Fitting a nanobody to a ribonuclease P protein

How does a binder grip a surface where greasy side chains lie among positive charges? It must cover the nonpolar patches without stranding charged groups away from water or partners. That is the problem posed by this site on the ribonuclease P protein component from Candidatus Curtissbacteria.

Target: MLPSKSRLKTSFFRSESKKYKKRVWGKNIVLSFEKGSGQLKAGVVVSKKIAALATRRNRIKRMIYESLRGYQDKLNGDLVIIVKEDLADLKKAEVEKILQPLLKKLI

Starting nanobody: EVQLVESGGGVVQPGGSLRLSCVASRIDYDLDFVAWYRQTPGNQRDWLATILVDDTKGYADSVKGRFTVSRDNAKNTVYLQMNSLRPEDTALYYCRDQLYDYWGQGTLVTVSS

Predicted complex (target, then binder):
Amino acid sequence: MLPSKSRLKTSFFRSESKKYKKRVWGKNIVLSFEKGSGQLKAGVVVSKKIAALATRRNRIKRMIYESLRGYQDKLNGDLVIIVKEDLADLKKAEVEKILQPLLKKLI
Amino acid sequence: EVQLVESGGGVVQPGGSLRLSCVASRIDYDLDFVAWYRQTPGNQRDWLATILVDDTKGYADSVKGRFTVSRDNAKNTVYLQMNSLRPEDTALYYCRDQLYDYWGQGTLVTVSS
């Protein structure tokens, strides 16, 4: 699981940098990555529209943070992950299968 | 195609307040990752504040404590509440969808006596 200190802080959103910025569009997940902030900082966004119950939103976030394990040394910058579909009924391995191809496009 | 529309700009005295609104041209369009910017003539657009669909927020140091970004998901609207306005806050204010790079046309805020 990505450590809490590697999770985004509010200062992340300083966004009109001329720095490298890349977006990856998946079926269920959108990645927005801004290179240049040093070690990976990642934030996972799940709205109430996608999953009304907080327990479901937290499960989705947890599975995604776990799937980021091993990318801490491969990505340098700020990553926002926006979930577009309720993934709470998936297993961790299924979420990883969805997320890994998208993450590889950022490397 | 989606267009963002800002509103609520106007003329206000120093120390005053304004509330800006940002909506999408399509009612079914989600405003998941929205930021506010401002621009003075001859300068680049300056980032002010960002709000995510889960209400996570961030602010530039220059406006922290004076400006508040918020959202009303029932109205699919993002707001920028601007308090304690100063003449240097005079600018054209934009909202931007950070995922798709959609911008509005801007709304003018003038702070003057």

Numbering runs sequentially along each chain, not by an antibody scheme, and every mutation is in the nanobody. All structures and outcomes here are computed rather than measured, and real binding may differ.

1. Q: Is Asp30→Glu/Phe33→Ile worth pursuing for binding? A: No, it is predicted to bind worse than the starting design. Asp30 forms a salt bridge with target Lys49, while Phe33 covers target Phe13, Val80 and Ile82. Glutamate lengthens the acid and isoleucine removes the ring. Either could spoil the fit, but the mutant has no reliable pose to inspect.

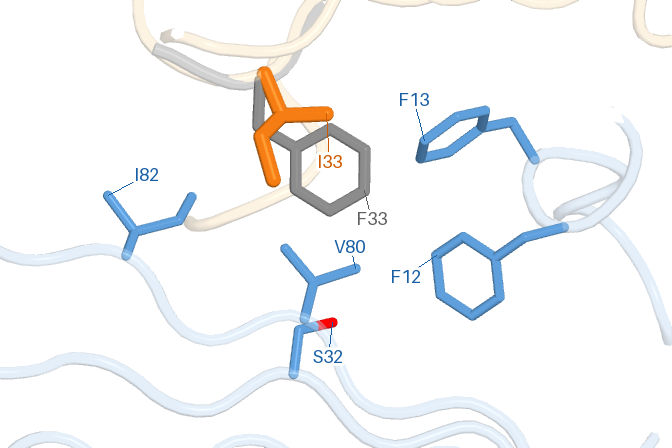
Phe33→Ile overlaid on the earlier pose near target Phe13, Val80 and Ile82, with the old side chain gray, the new orange and target residues blue. Each close-up shows one of several predicted models, with close polar atoms joined by dashes; the text follows the consensus of the predictions, so the two can differ.

2. Q: With Arg96→Asn/Asp101→Ile, would the binder hold on more firmly? A: No, less firmly, by prediction. Removing Arg96 should ease repulsion from target Lys21 and Arg23, but removing Asp101 sacrifices a salt bridge to that same Arg23. The loss may outweigh the relief, though the new arrangement is uncertain.

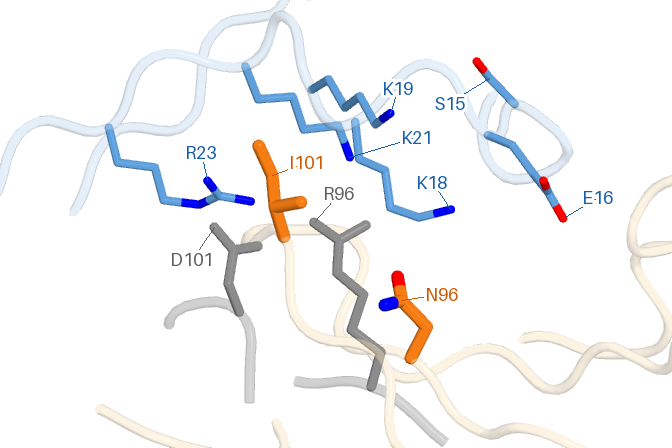
Arg96→Asn/Asp101→Ile near target Lys21 and Arg23.

3. Q: Is Asp30→Gln/Lys57→Tyr/Gly58→Thr tolerated without loss of affinity? A: No, predicted affinity falls, and no dependable pose emerges. Lys57 and Gly58 only graze target Thr10 and Phe13, so they have little contact to lose. Neutral glutamine cannot reproduce Asp30's salt bridge, which is one possible cause.

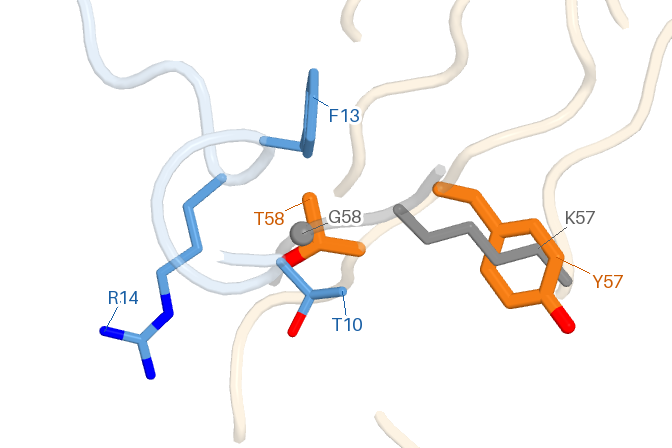
Lys57→Tyr/Gly58→Thr near target Thr10, Phe13 and Arg14.

4. Q: Does Val53→Phe/Tyr100→Phe merit pursuing? A: No, binding is expected to be worse. Val53 rests against target Val45 and Ser47, and Tyr100 against target Trp25. A ring may crowd position 53, or the missing hydroxyl may matter at 100; without a trustworthy pose we cannot tell.

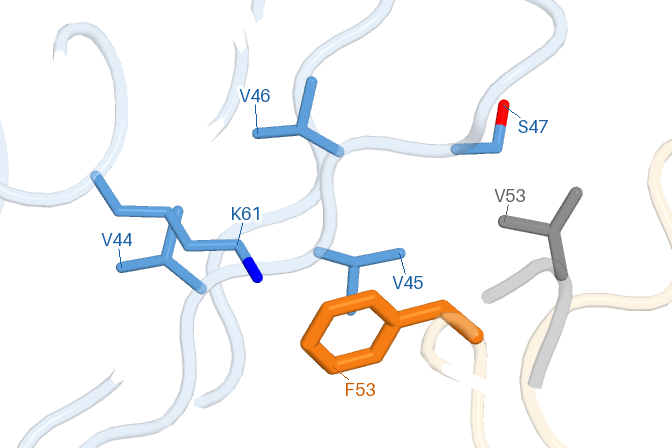
Val53→Phe near target Val45 and Ser47.

5. Q: Would Val53→Ile/Tyr100→Arg give a firmer hold? A: Yes, a far firmer one is predicted, and this becomes the best design so far. Ile53 keeps target Ser47 but leaves Val45. Arg100 lies against target Trp25 as tyrosine did, perhaps adding a cation–π attraction. Elsewhere, Phe33 gains target Ser32, Leu99 gains target Val30, Asp30 switches from target Lys49 to Lys84, and Asp54 loses its bridge to target Lys61. The interface seems to resettle, and neither mutation can claim sole credit.

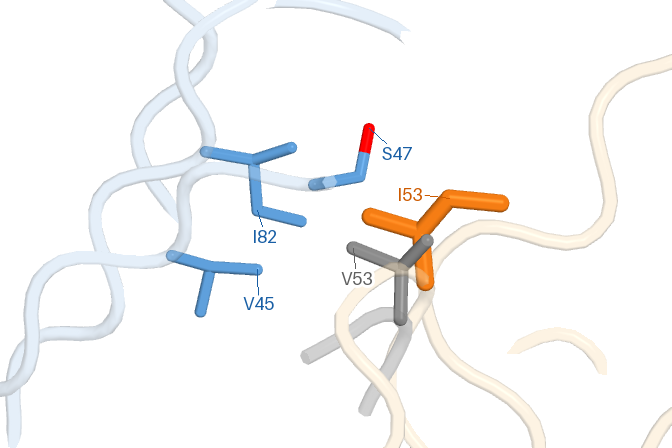
Val53→Ile near target Val45, Ser47 and Ile82.

6. Q: Is Phe33→Trp/Gly58→Phe/Gln98→Asn tolerated? A: Yes, and predicted affinity even improves, so all three are carried forward. Trp33 trades target Ser32 and Ile82 for Phe12 and Phe13 while keeping Val80. Phe58 settles on target Thr10 and Phe13, where glycine offered almost nothing. Asn98 drops a hydrogen bond to target Ser15 but keeps the backbone bond to Arg23, and Asp30 regains target Lys49. Fuller coverage of the target's aromatic rings plausibly contributes.

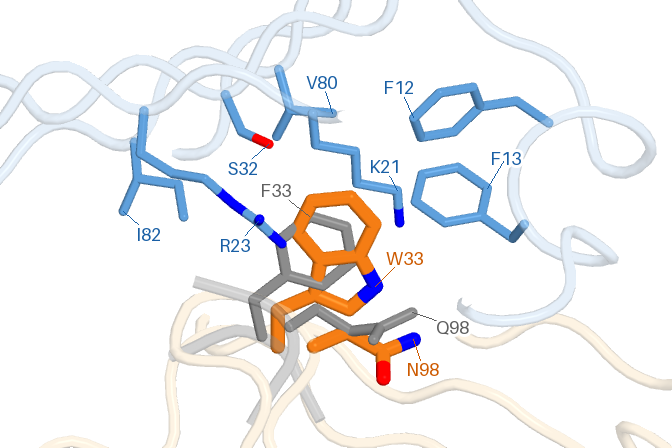
Phe33→Trp/Gln98→Asn near target Phe12, Phe13, Arg23 and Val80.

7. Q: Is Asp54→Gly/Asn98→Met/Asp101→Ser worth pursuing? A: No, it is predicted to bind far worse than the best design so far, with no settled pose. Glycine removes the side chain that meets target Val45, and serine removes the charge paired with target Arg23. Methionine could still make position 98's backbone bond, so the lost acids are the likelier suspects.

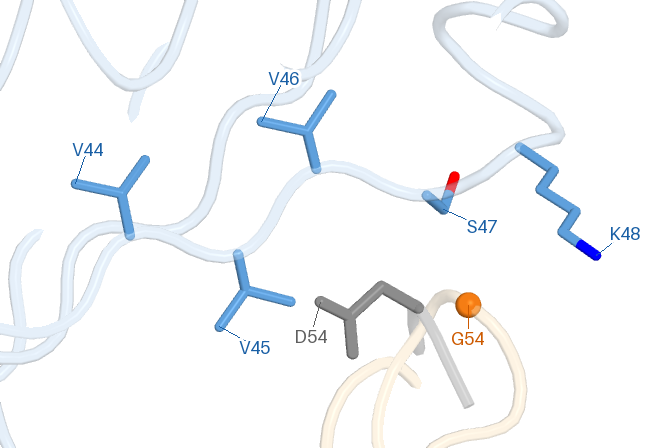
Asp54→Gly near target Val45, Val46 and Ser47.

8. Q: With Leu52→Val/Asp54→Ser, would the grip be firmer? A: No, the modelled grip is much weaker. Leu52 spans target Phe13 and Val45, and Asp54 also leans on Val45. Shortening both may leave that nonpolar surface uncovered, although the mutant cannot be placed with confidence.

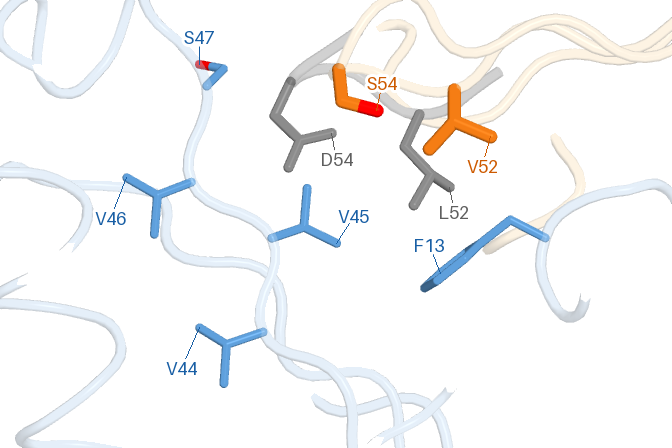
Leu52→Val/Asp54→Ser near target Phe13 and Val45.

9. Q: Can the binder take Asp30→His/Phe58→Met/Asn98→His without losing affinity? A: No, predicted affinity drops steeply. His30 merely brushes target Lys84, where aspartate bridged both Lys49 and Lys84. Met58 keeps target Thr10 and Phe13 and adds Arg14, while His98 keeps its backbone bond and adds a hydrogen bond to target Lys21. Meanwhile Trp47 loses a hydrogen bond to the target's Phe13 backbone, and Leu52 leaves target Val45. The new contacts apparently cannot repay these losses.

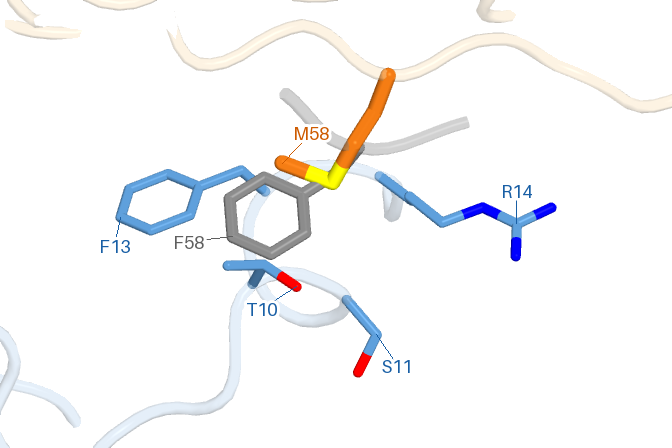
Phe58→Met near target Thr10, Phe13 and Arg14.

10. Q: Is Leu52→Tyr/Asp54→Ile/Phe58→Asn a mutant to pursue? A: No, it is expected to bind far worse and yields no credible pose. The original residues cover target Thr10, Phe13 and Val45. Tyrosine may fit poorly in leucine's place, isoleucine removes an acid from beside a basic target, and asparagine gives up a ring. Their effects cannot be separated.

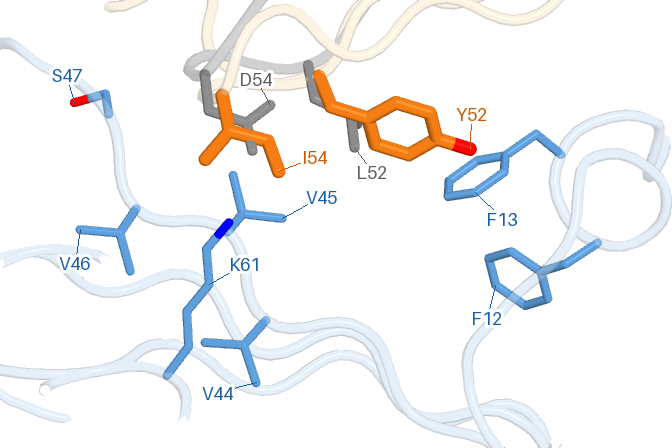
Leu52→Tyr/Asp54→Ile overlaid on the earlier pose near target Phe13 and Val45.

11. Q: Would Phe58→Met/Leu99→Ala hold the target more firmly? A: No, far less firmly in the prediction, which leaves the pose unresolved. Leu99 nestles among target Trp25, Val30 and Ile82, a patch that alanine is probably too short to fill. Met58 can reach Phe58's partners, as mutant 9 shows, but that mutant also fares badly, so it remains a suspect.

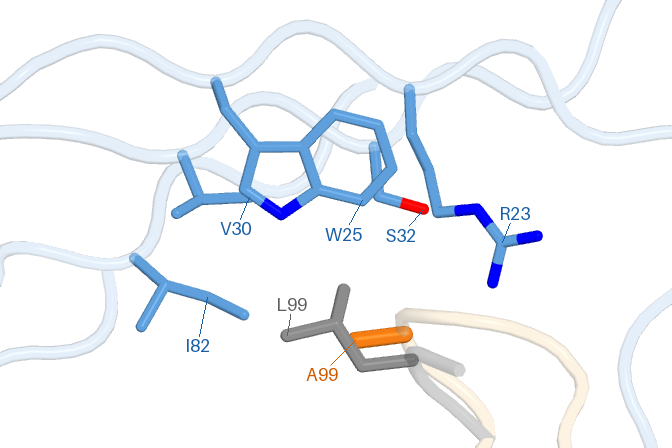
Leu99→Ala near target Trp25, Val30 and Ile82.

12. Q: Is Asp30→Gln/Leu99→Gly/Arg100→Leu tolerated? A: No, much of the computed affinity is lost. The mutations remove the acid between two target lysines, the leucine filling the nonpolar patch, and the arginine on target Trp25. Glycine may also loosen the backbone that bonds to target Arg23. No reliable pose shows which matters most.

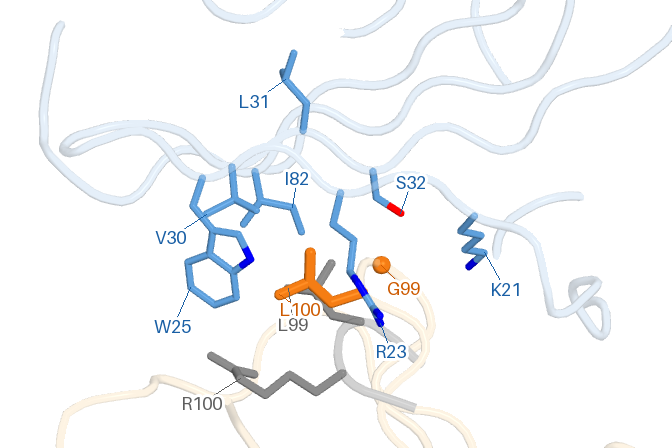
Leu99→Gly/Arg100→Leu near target Arg23, Trp25, Val30 and Ile82.

13. Q: Is Asp30→Gln/Arg96→His/Arg100→Asn worth taking further? A: No, predicted binding is far worse, and the placement is uncertain. Histidine should reduce repulsion from target Lys21. However, Gln30 forfeits the salt bridges to target Lys49 and Lys84, and Asn100 offers target Trp25 less surface and no charge, which probably costs more.

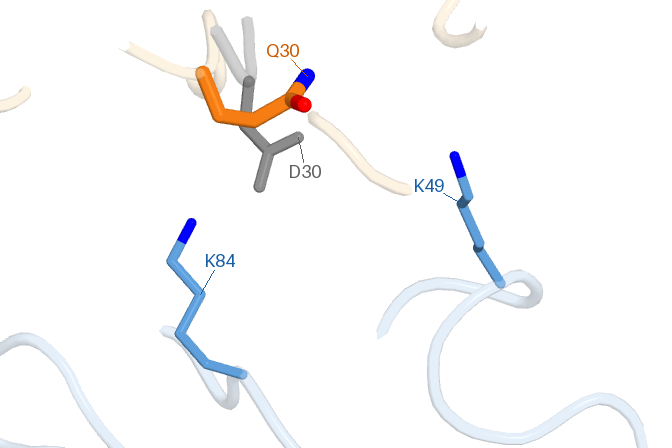
Asp30→Gln near target Lys49 and Lys84.

14. Q: With Ile53→Val/Phe58→Asp/Asn98→Arg, would the binder hold more firmly? A: No, about as firmly as before by prediction, and the mutations are not kept. Val53 still meets target Ser47, but Asp58 only skims target Thr10, Ser11 and Arg14. Arg98 retains the backbone bond and gains a salt bridge to target Glu34. That may offset the lost ring and other lost contacts: Asp30 with target Lys49, Leu99 with target Val30, and Asp101 with target Arg23.

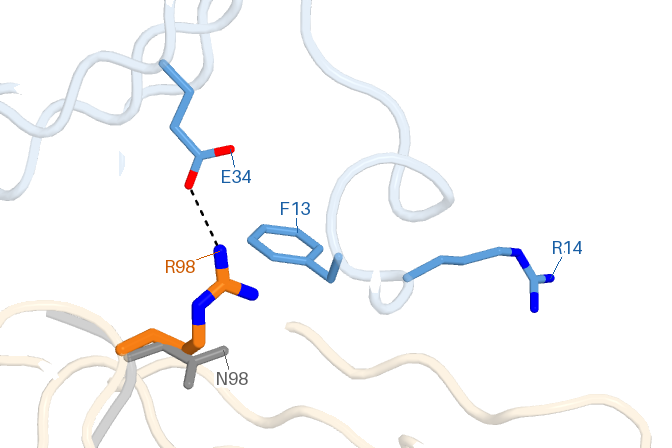
Asn98→Arg near target Phe13, Arg14 and Glu34.

15. Q: Is Ala35→Thr/Thr56→Ser tolerated without loss of affinity? A: Yes, and modelled affinity improves, making this the best design so far. Neither old residue touches the target steadily; afterwards Thr35 just reaches target Glu16 and Ser56 remains free. Asn98 gains a hydrogen bond to that Glu16 and Trp33 gains target Ser32, although Arg96 nears target Arg23 and Trp47 loses its bond to the target backbone. The benefit may be indirect, since the mutated residues' own contacts do not explain it.

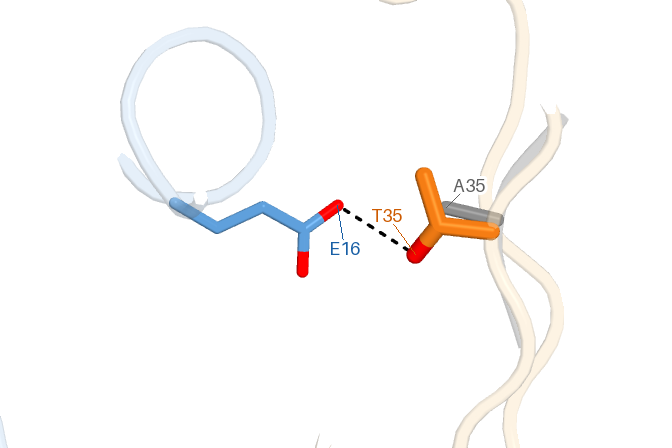
Ala35→Thr near target Glu16.

16. Q: Is Thr35→Gln/Leu52→Glu worth pursuing? A: No, it is predicted to bind far worse, with no convincing pose. Glutamate puts a charge where leucine covers target Phe13 and Val45, and burying it is likely costly. The longer glutamine may also crowd the space by target Glu16.

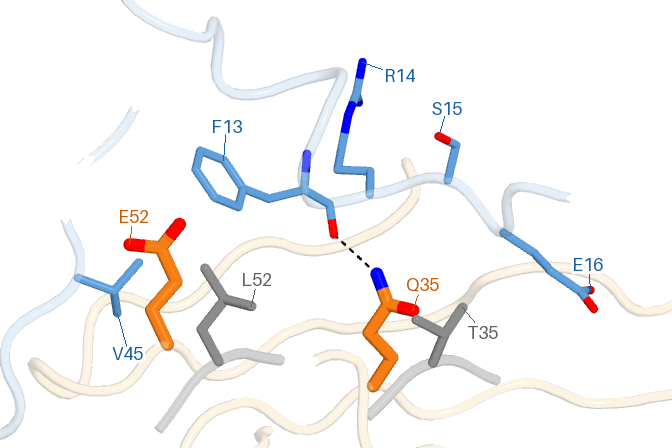
Thr35→Gln/Leu52→Glu near target Phe13, Glu16 and Val45.

The best design overall is mutant 15, which accumulates Phe33→Trp/Ala35→Thr/Val53→Ile/Thr56→Ser/Gly58→Phe/Gln98→Asn/Tyr100→Arg. It is predicted to bind far better than the start, with a confidently modelled interface.

Final nanobody: EVQLVESGGGVVQPGGSLRLSCVASRIDYDLDWVTWYRQTPGNQRDWLATILIDDSKFYADSVKGRFTVSRDNAKNTVYLQMNSLRPEDTALYYCRDNLRDYWGQGTLVTVSS

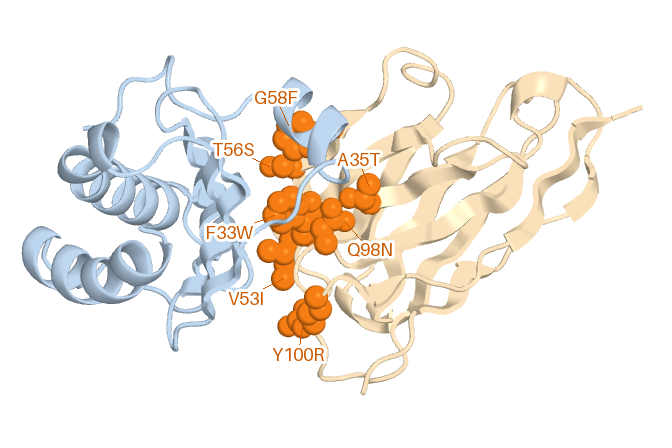
The final complex, with the target pale blue, the binder pale orange and side chains that differ from the start as orange spheres.

So what does this target want? The predictions favor nonpolar cover around its Phe13, supplied by the binder's Trp33, Trp47, Thr50, Leu52 and Phe58, though the last ring can be traded away when other positions change too. They favor a compact branched residue at binder position 53, leucine at 99 against target Trp25, Val30 and Ile82, and arginine at 100 on Trp25. The backbones of binder residues 98 and 99 bond to target Arg23.

Around that core, they favor the binder's aspartates: Asp30 and Asp32 at target Lys49 and Lys84, Asp101 at target Arg23, and Asp54 beside target Val45. Avoid replacing these acids, shrinking Leu99, or swapping Leu52 for something smaller, bulkier or charged. Because every mutant changes several residues, these predicted preferences are better supported as combinations than as rules for single positions.